The starting design is an 83-residue minibinder that lays three helices against a STAS domain-containing protein from Christiangramia, covering part of a helix and a neighbouring strand.

Target: MSLNIYENEGVFELHGKVSSYNAEQVKKYFEIMLKMKSRVIINLTLLDNMDVSGVYAFYELLLHATAEGKYLTFKGANNPSLQVAFLNSGCNLFEFNYFQLSA

Starting binder: MSPEEELEEVIAEAVAFYLENGAIPKTTADRFIDRFRRIIKELLGEDDDKTIRNLFVLAFSVKVRKVTGKPPEPAFDYDFDFN

Predicted structure:
Amino acid sequence: MSLNIYENEGVFELHGKVSSYNAEQVKKYFEIMLKMKSRVIINLTLLDNMDVSGVYAFYELLLHATAEGKYLTFKGANNPSLQVAFLNSGCNLFEFNYFQLSA
Amino acid sequence: MSPEEELEEVIAEAVAFYLENGAIPKTTADRFIDRFRRIIKELLGEDDDKTIRNLFVLAFSVKVRKVTGKPPEPAFDYDFDFN
Repeated sequence: MSLNIYENEGVFELHGKVSSYNAEQVKKYFEIMLKMKSRVIINLTLLDNMDVSGVYAFYELLLHATAEGKYLTFKGANNPSLQVAFLNSGCNLFEFNYFQLSA
Repeated sequence: MSPEEELEEVIAEAVAFYLENGAIPKTTADRFIDRFRRIIKELLGEDDDKTIRNLFVLAFSVKVRKVTGKPPEPAFDYDFDFN
């Protein structure tokens, strides 16, 4: 299953699968996008599948964005296809978004 | 010109070439990728050729899809393993 990315005004909608096969490339792609854009929103609402490697890649991307002072958020908290990956990794990407909201 | 502006420009030029000609010959693709490589090394410190080529194809594909609604034909780069 391939990965397809649809971009509109800094919102990146991911379709398909993020796995160990492509997770590092996806992370590096968004590292580039964070240098080119002031805000990056990764919309996982329609992603069909993600494994532990995908979760860790996005977590590392979030740490990178924070260290660089860049805005990065995730959408798609209610996508059921992500639930197993969050459980298996011990990491829920949407919980880290809450840390960024504190004043 | 900043590296970020150069990056956007090289992708836009590659996409324009593709849309005008229906394909990118290997030698032309290699020239775009060489420009892209220099920029990515500056921005990310990345120097692995396979990684750089895959990033180029991904960025190119996202832009072509945004403009046309469908992915580019894959025939111009047989060494990419995007999936």

No experiment stands behind the structures or outcomes described here; all are computed predictions.

The binder's L7, I40, L44 and L55 gather around I32 on the target helix, while its first helix also reaches K35 and M36. On the third binder helix, L58 and V62 rest against the target's I5 and Y29, and R65 lies along the strand at N4 and Y6. Salt bridges join binder E46 to target K28 and binder K66 to target E7. Each mutant is compared with the parent sequence, the best design so far, and every edit is to the binder.

In terms of binding the target, E4→S/L58→I presumably leaves the binder on par with the parent sequence. Position 4 shifts from the target's K35 to M36, and position 58 trades target I5 for Q25 while keeping Y29. The exchanges may balance out, and neither edit is kept.

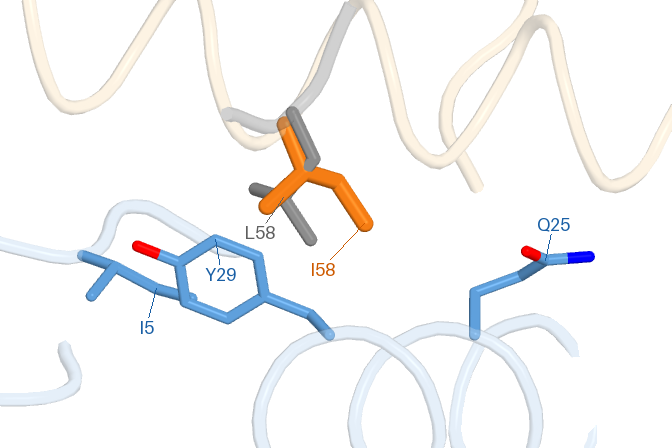
L58→I near target I5, Q25 and Y29, with the old side chain gray, the new one orange and target residues blue. Dashes in these pictures mark polar contacts in a single prediction; the description keeps to bonds found in a majority of the models.

If E8→V is engineered into this binder, the target is predicted to find it an essentially unchanged partner. Glutamate lies against target M36, which the shorter valine only grazes, so this contact seems to matter little.

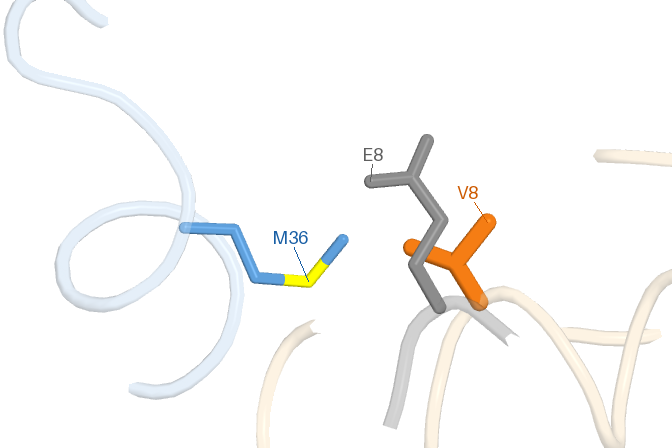
E8→V beside target M36.

Given A59→S/R65→M, the model expects improved binding. Position 59 hardly reaches target Y29 as either residue. Methionine at 65 gives up arginine's hydrogen bond to target N4 but still lies against N4 and Y6. A nonpolar chain may suit that surface, although the credit cannot be divided between the edits. Both enter the parent sequence.

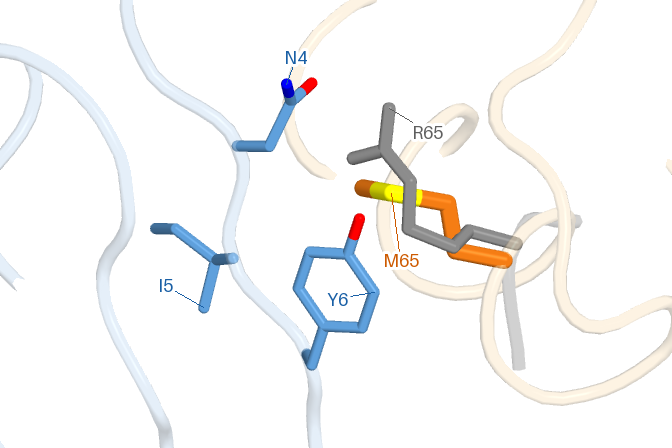
R65→M beside target N4, I5 and Y6.

Mutant M65→K behaves in the prediction as a binder roughly equivalent to the parent sequence. Lysine keeps target Y6 and hydrogen-bonds to the backbone of I5, but no longer rests on N4. A polar bond can apparently compensate for some packing, so charge is not excluded here. Methionine stays.

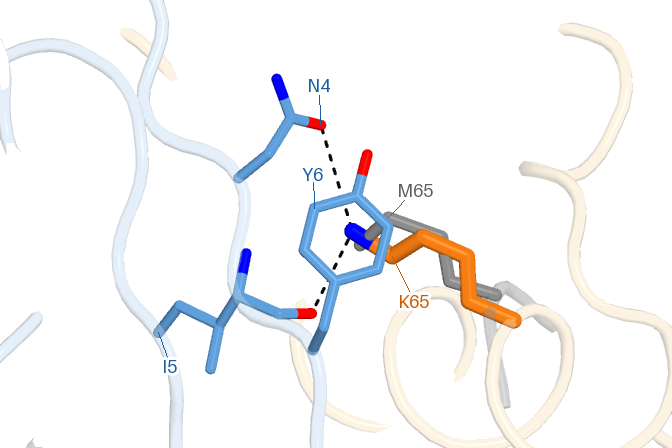
M65→K beside target N4, I5 and Y6.

The binder is changed by L7→F, and what follows for predicted binding is enhancement. In the parent sequence, this leucine on the first helix touches only target M36; phenylalanine spans I32, M33 and M36. Neighbouring contacts rearrange, with binder L43 meeting I32 as I40 and L55 leave it. The broad ring plausibly covers this hydrophobic patch more fully, and it is carried forward.

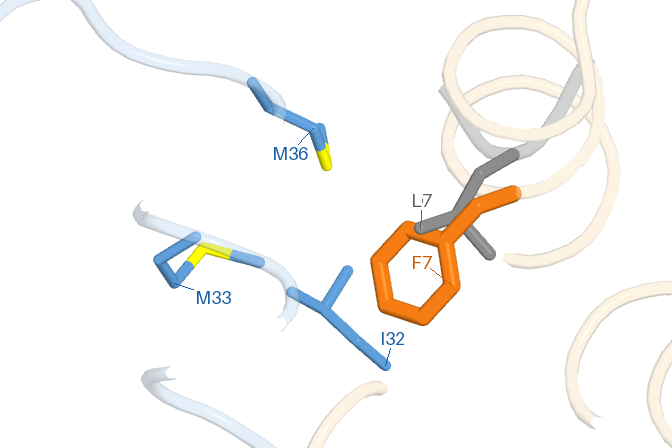
L7→F against target I32, M33 and M36.

Put simply, L55→F is predicted to make this binder stick to the target far less tightly. The ring keeps leucine's contacts with target K28 and Y29 and adds I32, so the contacts alone do not explain the drop. This central position on the third helix may lack room for a rigid aromatic group. Leucine is retained.

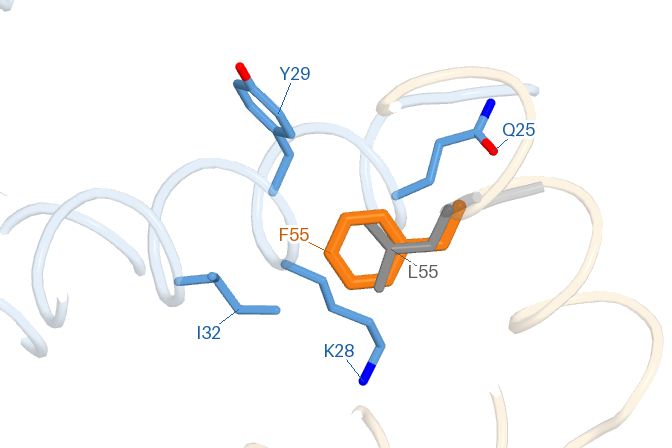
L55→F among target Q25, K28, Y29 and I32.

For binding, V67→E presumably puts the binder level with the parent sequence. Neither side chain on the third helix makes lasting contact with the target, which probably explains why the new charge goes unnoticed.

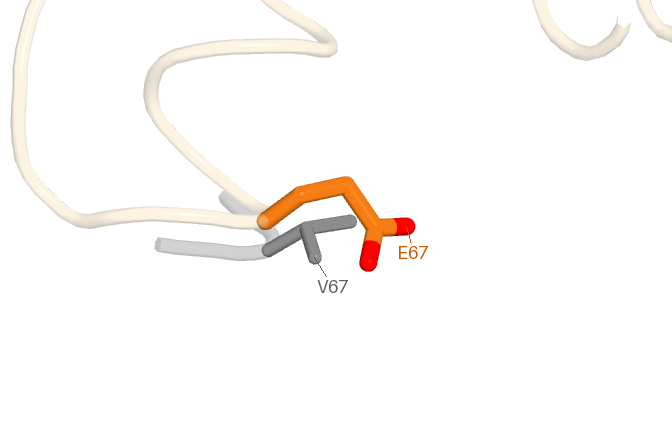
V67→E, with no target residue close enough to draw.

With M65→I built in, the target is expected to find the binder a tighter partner. Isoleucine lies on the same target residues, N4 and Y6. Binder P71 now meets N4, while K66 loses its packing against target E7 but keeps the salt bridge. The branched, less flexible side chain may seat more neatly on the strand, and it joins the parent sequence.

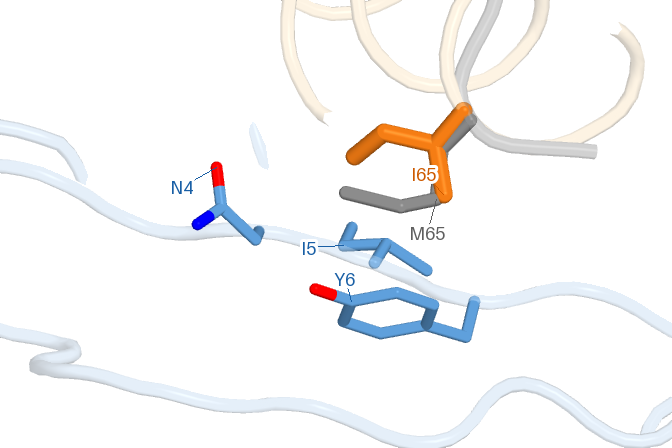
M65→I beside target N4, I5 and Y6.

Given F7→L/I65→L, the model expects diminished binding. Leucine at 7 holds target I32 but lets go of M33 and M36, whereas leucine at 65 still touches N4 and Y6. Losing the ring's coverage fits the earlier gain from phenylalanine, though the altered branching at 65 may also contribute. Both edits are dropped.

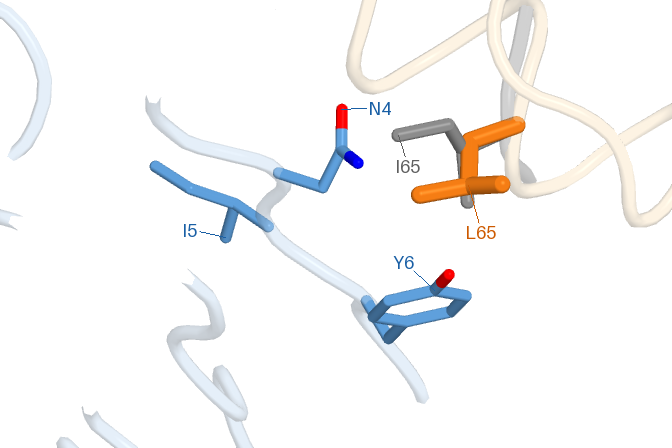
I65→L beside target N4, I5 and Y6.

Mutant N83→Q is modelled as binding about as well as the parent sequence. The binder's terminal residue touches target S2 in the starting design, but here neither amide has a stable partner.

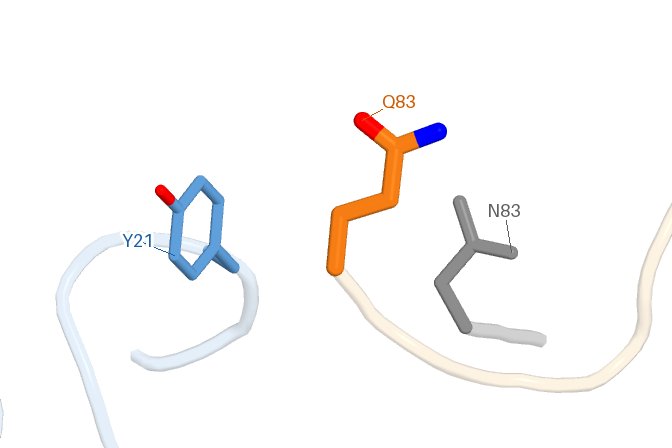
N83→Q near target Y21, with the old binder laid onto the new pose.

The binder is changed by F82→I, with no net effect on predicted binding. This tail position has likewise lost its starting contact, with target L3, and isoleucine establishes no steady replacement.

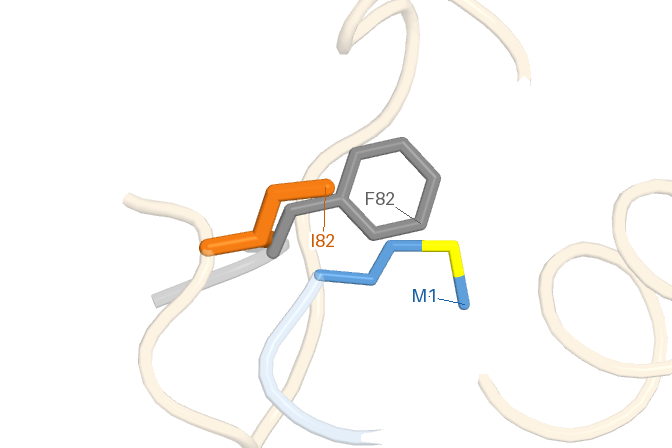
F82→I near target M1.

Put simply, F82→W should make the binder stick much as before, according to the model. The larger ring does reach target N22, but this peripheral contact seems to add little. The tail stays as it is.

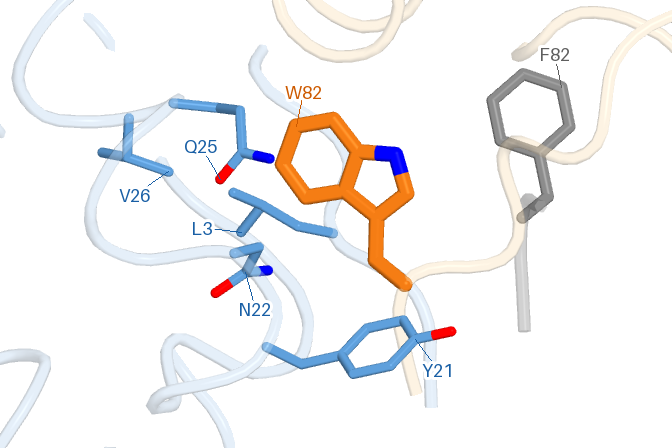
F82→W near target L3, Y21, N22, Q25 and V26, with the old binder laid onto the new pose.

As a ligand for the target, mutant V62→F/K66→D is predicted to be far inferior to the parent sequence. Phenylalanine adds target L3 and N4 to valine's I5 and Y29, but binder L58 loses Y29 and P71 loses N4. Aspartate replaces the salt bridge to target E7 with a close approach of two negative charges. Crowding and repulsion are both plausible causes, and neither edit is kept.

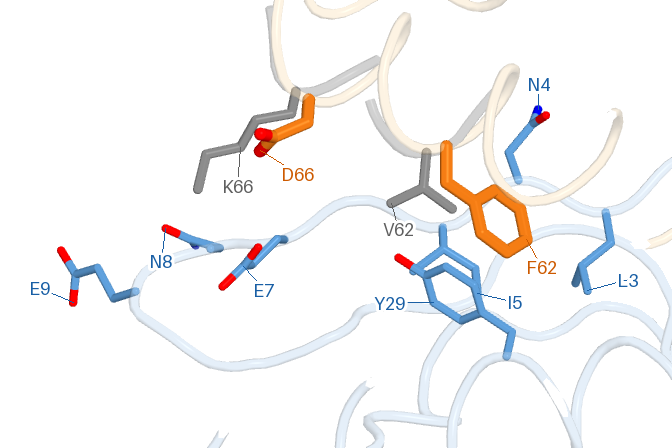
V62→F/K66→D near target L3, N4, I5, E7 and Y29.

If L58→Y/K66→L is introduced, the target is expected to find the binder a much looser partner. Tyrosine keeps target V26 and Y29 but leaves Q25 and extends to M1 and L3. Leucine at 66 scarcely reaches target E7 and cannot pair with its charge. Elsewhere, binder L43 loses target I32 and S59 loses Y29. The extra bulk, the missing salt bridge or both may be responsible, and the pair is discarded.

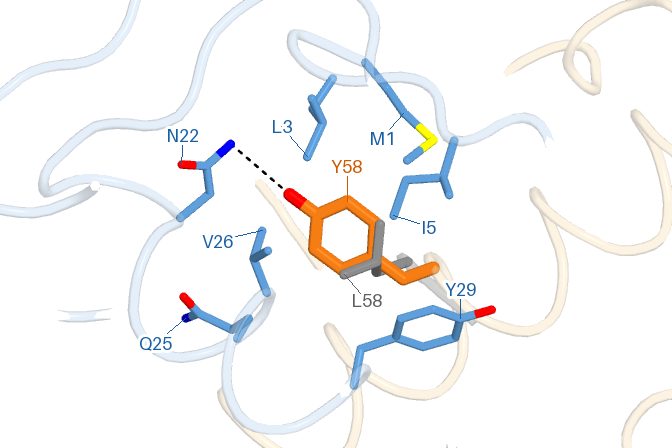
L58→Y among target M1, L3, Q25, V26 and Y29.

Given N83→W, the model expects largely unaltered binding. Like asparagine and glutamine, tryptophan finds no lasting hold on the target from the end of the chain.

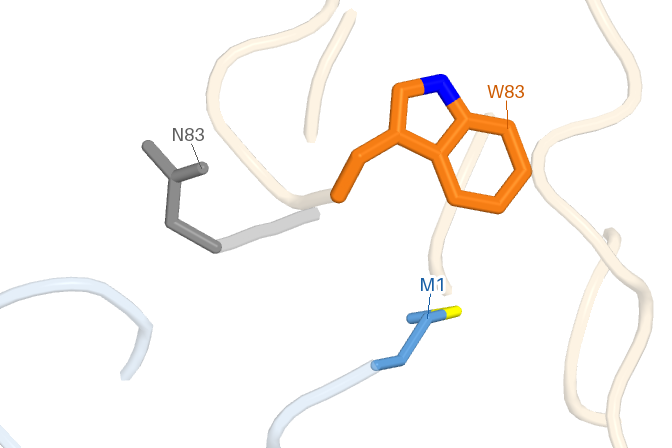
N83→W near target M1, with the old binder laid onto the new pose.

Mutant K41→V behaves computationally as a near equivalent of the parent sequence. Neither residue at this second-helix position engages the target, and a new contact between binder V57 and target M1 brings no evident benefit.

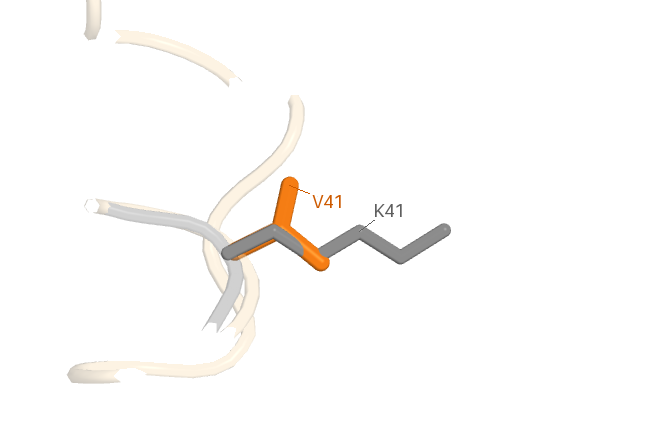
K41→V, with no target residue close enough to draw.

The binder is changed by L43→D/D81→W, and the predicted result is impaired binding. Position 43 gives up its packing on target I32 for a salt bridge and a backbone hydrogen bond with K35. Position 81 stays clear of the target as either residue. The polar bonds probably fail to repay the lost hydrophobic cover, although an indirect effect of the tryptophan cannot be excluded. Neither edit is adopted.

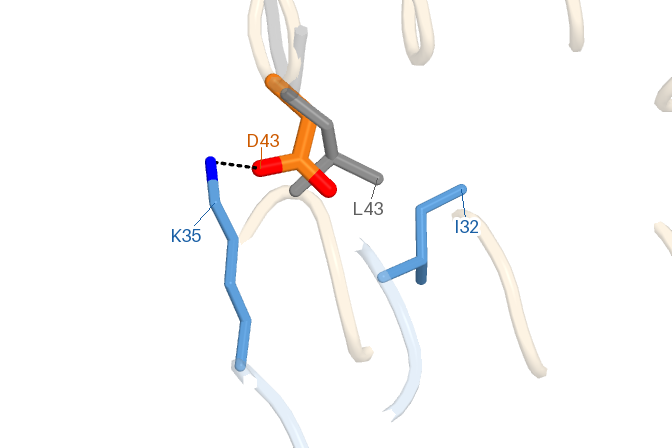
L43→D beside target I32 and K35.

The best design overall carries L7→F/A59→S/R65→I relative to the start. It is predicted to bind far better than the starting design, with a confidently modelled interface.

Final binder: MSPEEEFEEVIAEAVAFYLENGAIPKTTADRFIDRFRRIIKELLGEDDDKTIRNLFVLSFSVKVIKVTGKPPEPAFDYDFDFN

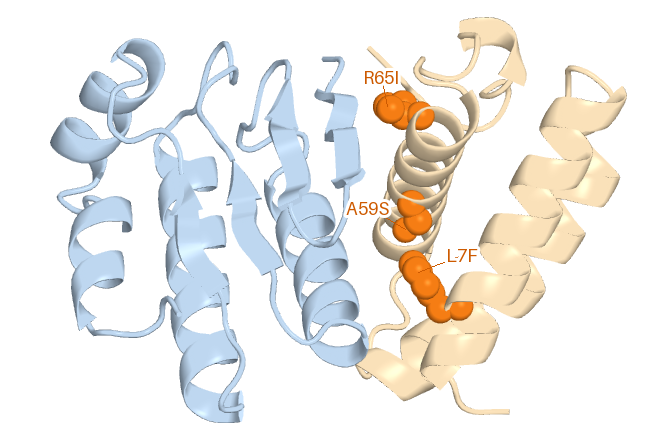
The final complex, with the target pale blue, the binder pale orange and the side chains that differ from the start as orange spheres.

On this target, the predictions favor nonpolar side chains sized to each site. The target's I32, M33 and M36 suit an aromatic ring at binder position 7, with L43 and L44 completing the cover of I32. Around target Y29, they favor the moderate aliphatic residues L55, L58 and V62, with the small S59 alongside. Against target N4 and Y6, isoleucine does best among the residues tried at binder position 65. The favored design also keeps binder E46 paired with target K28 and binder K66 with target E7, though neither salt bridge is tested alone.

The predictions argue against phenylalanine at binder position 55. Less certainly, because the edits come in pairs, they also disfavor aromatic rings at 58 and 62, loss of the positive charge at 66 and aspartate at 43. The edits tried at binder positions 8, 41, 67, 82 and 83 make little computed difference, and touching more of the target does not by itself improve predicted binding.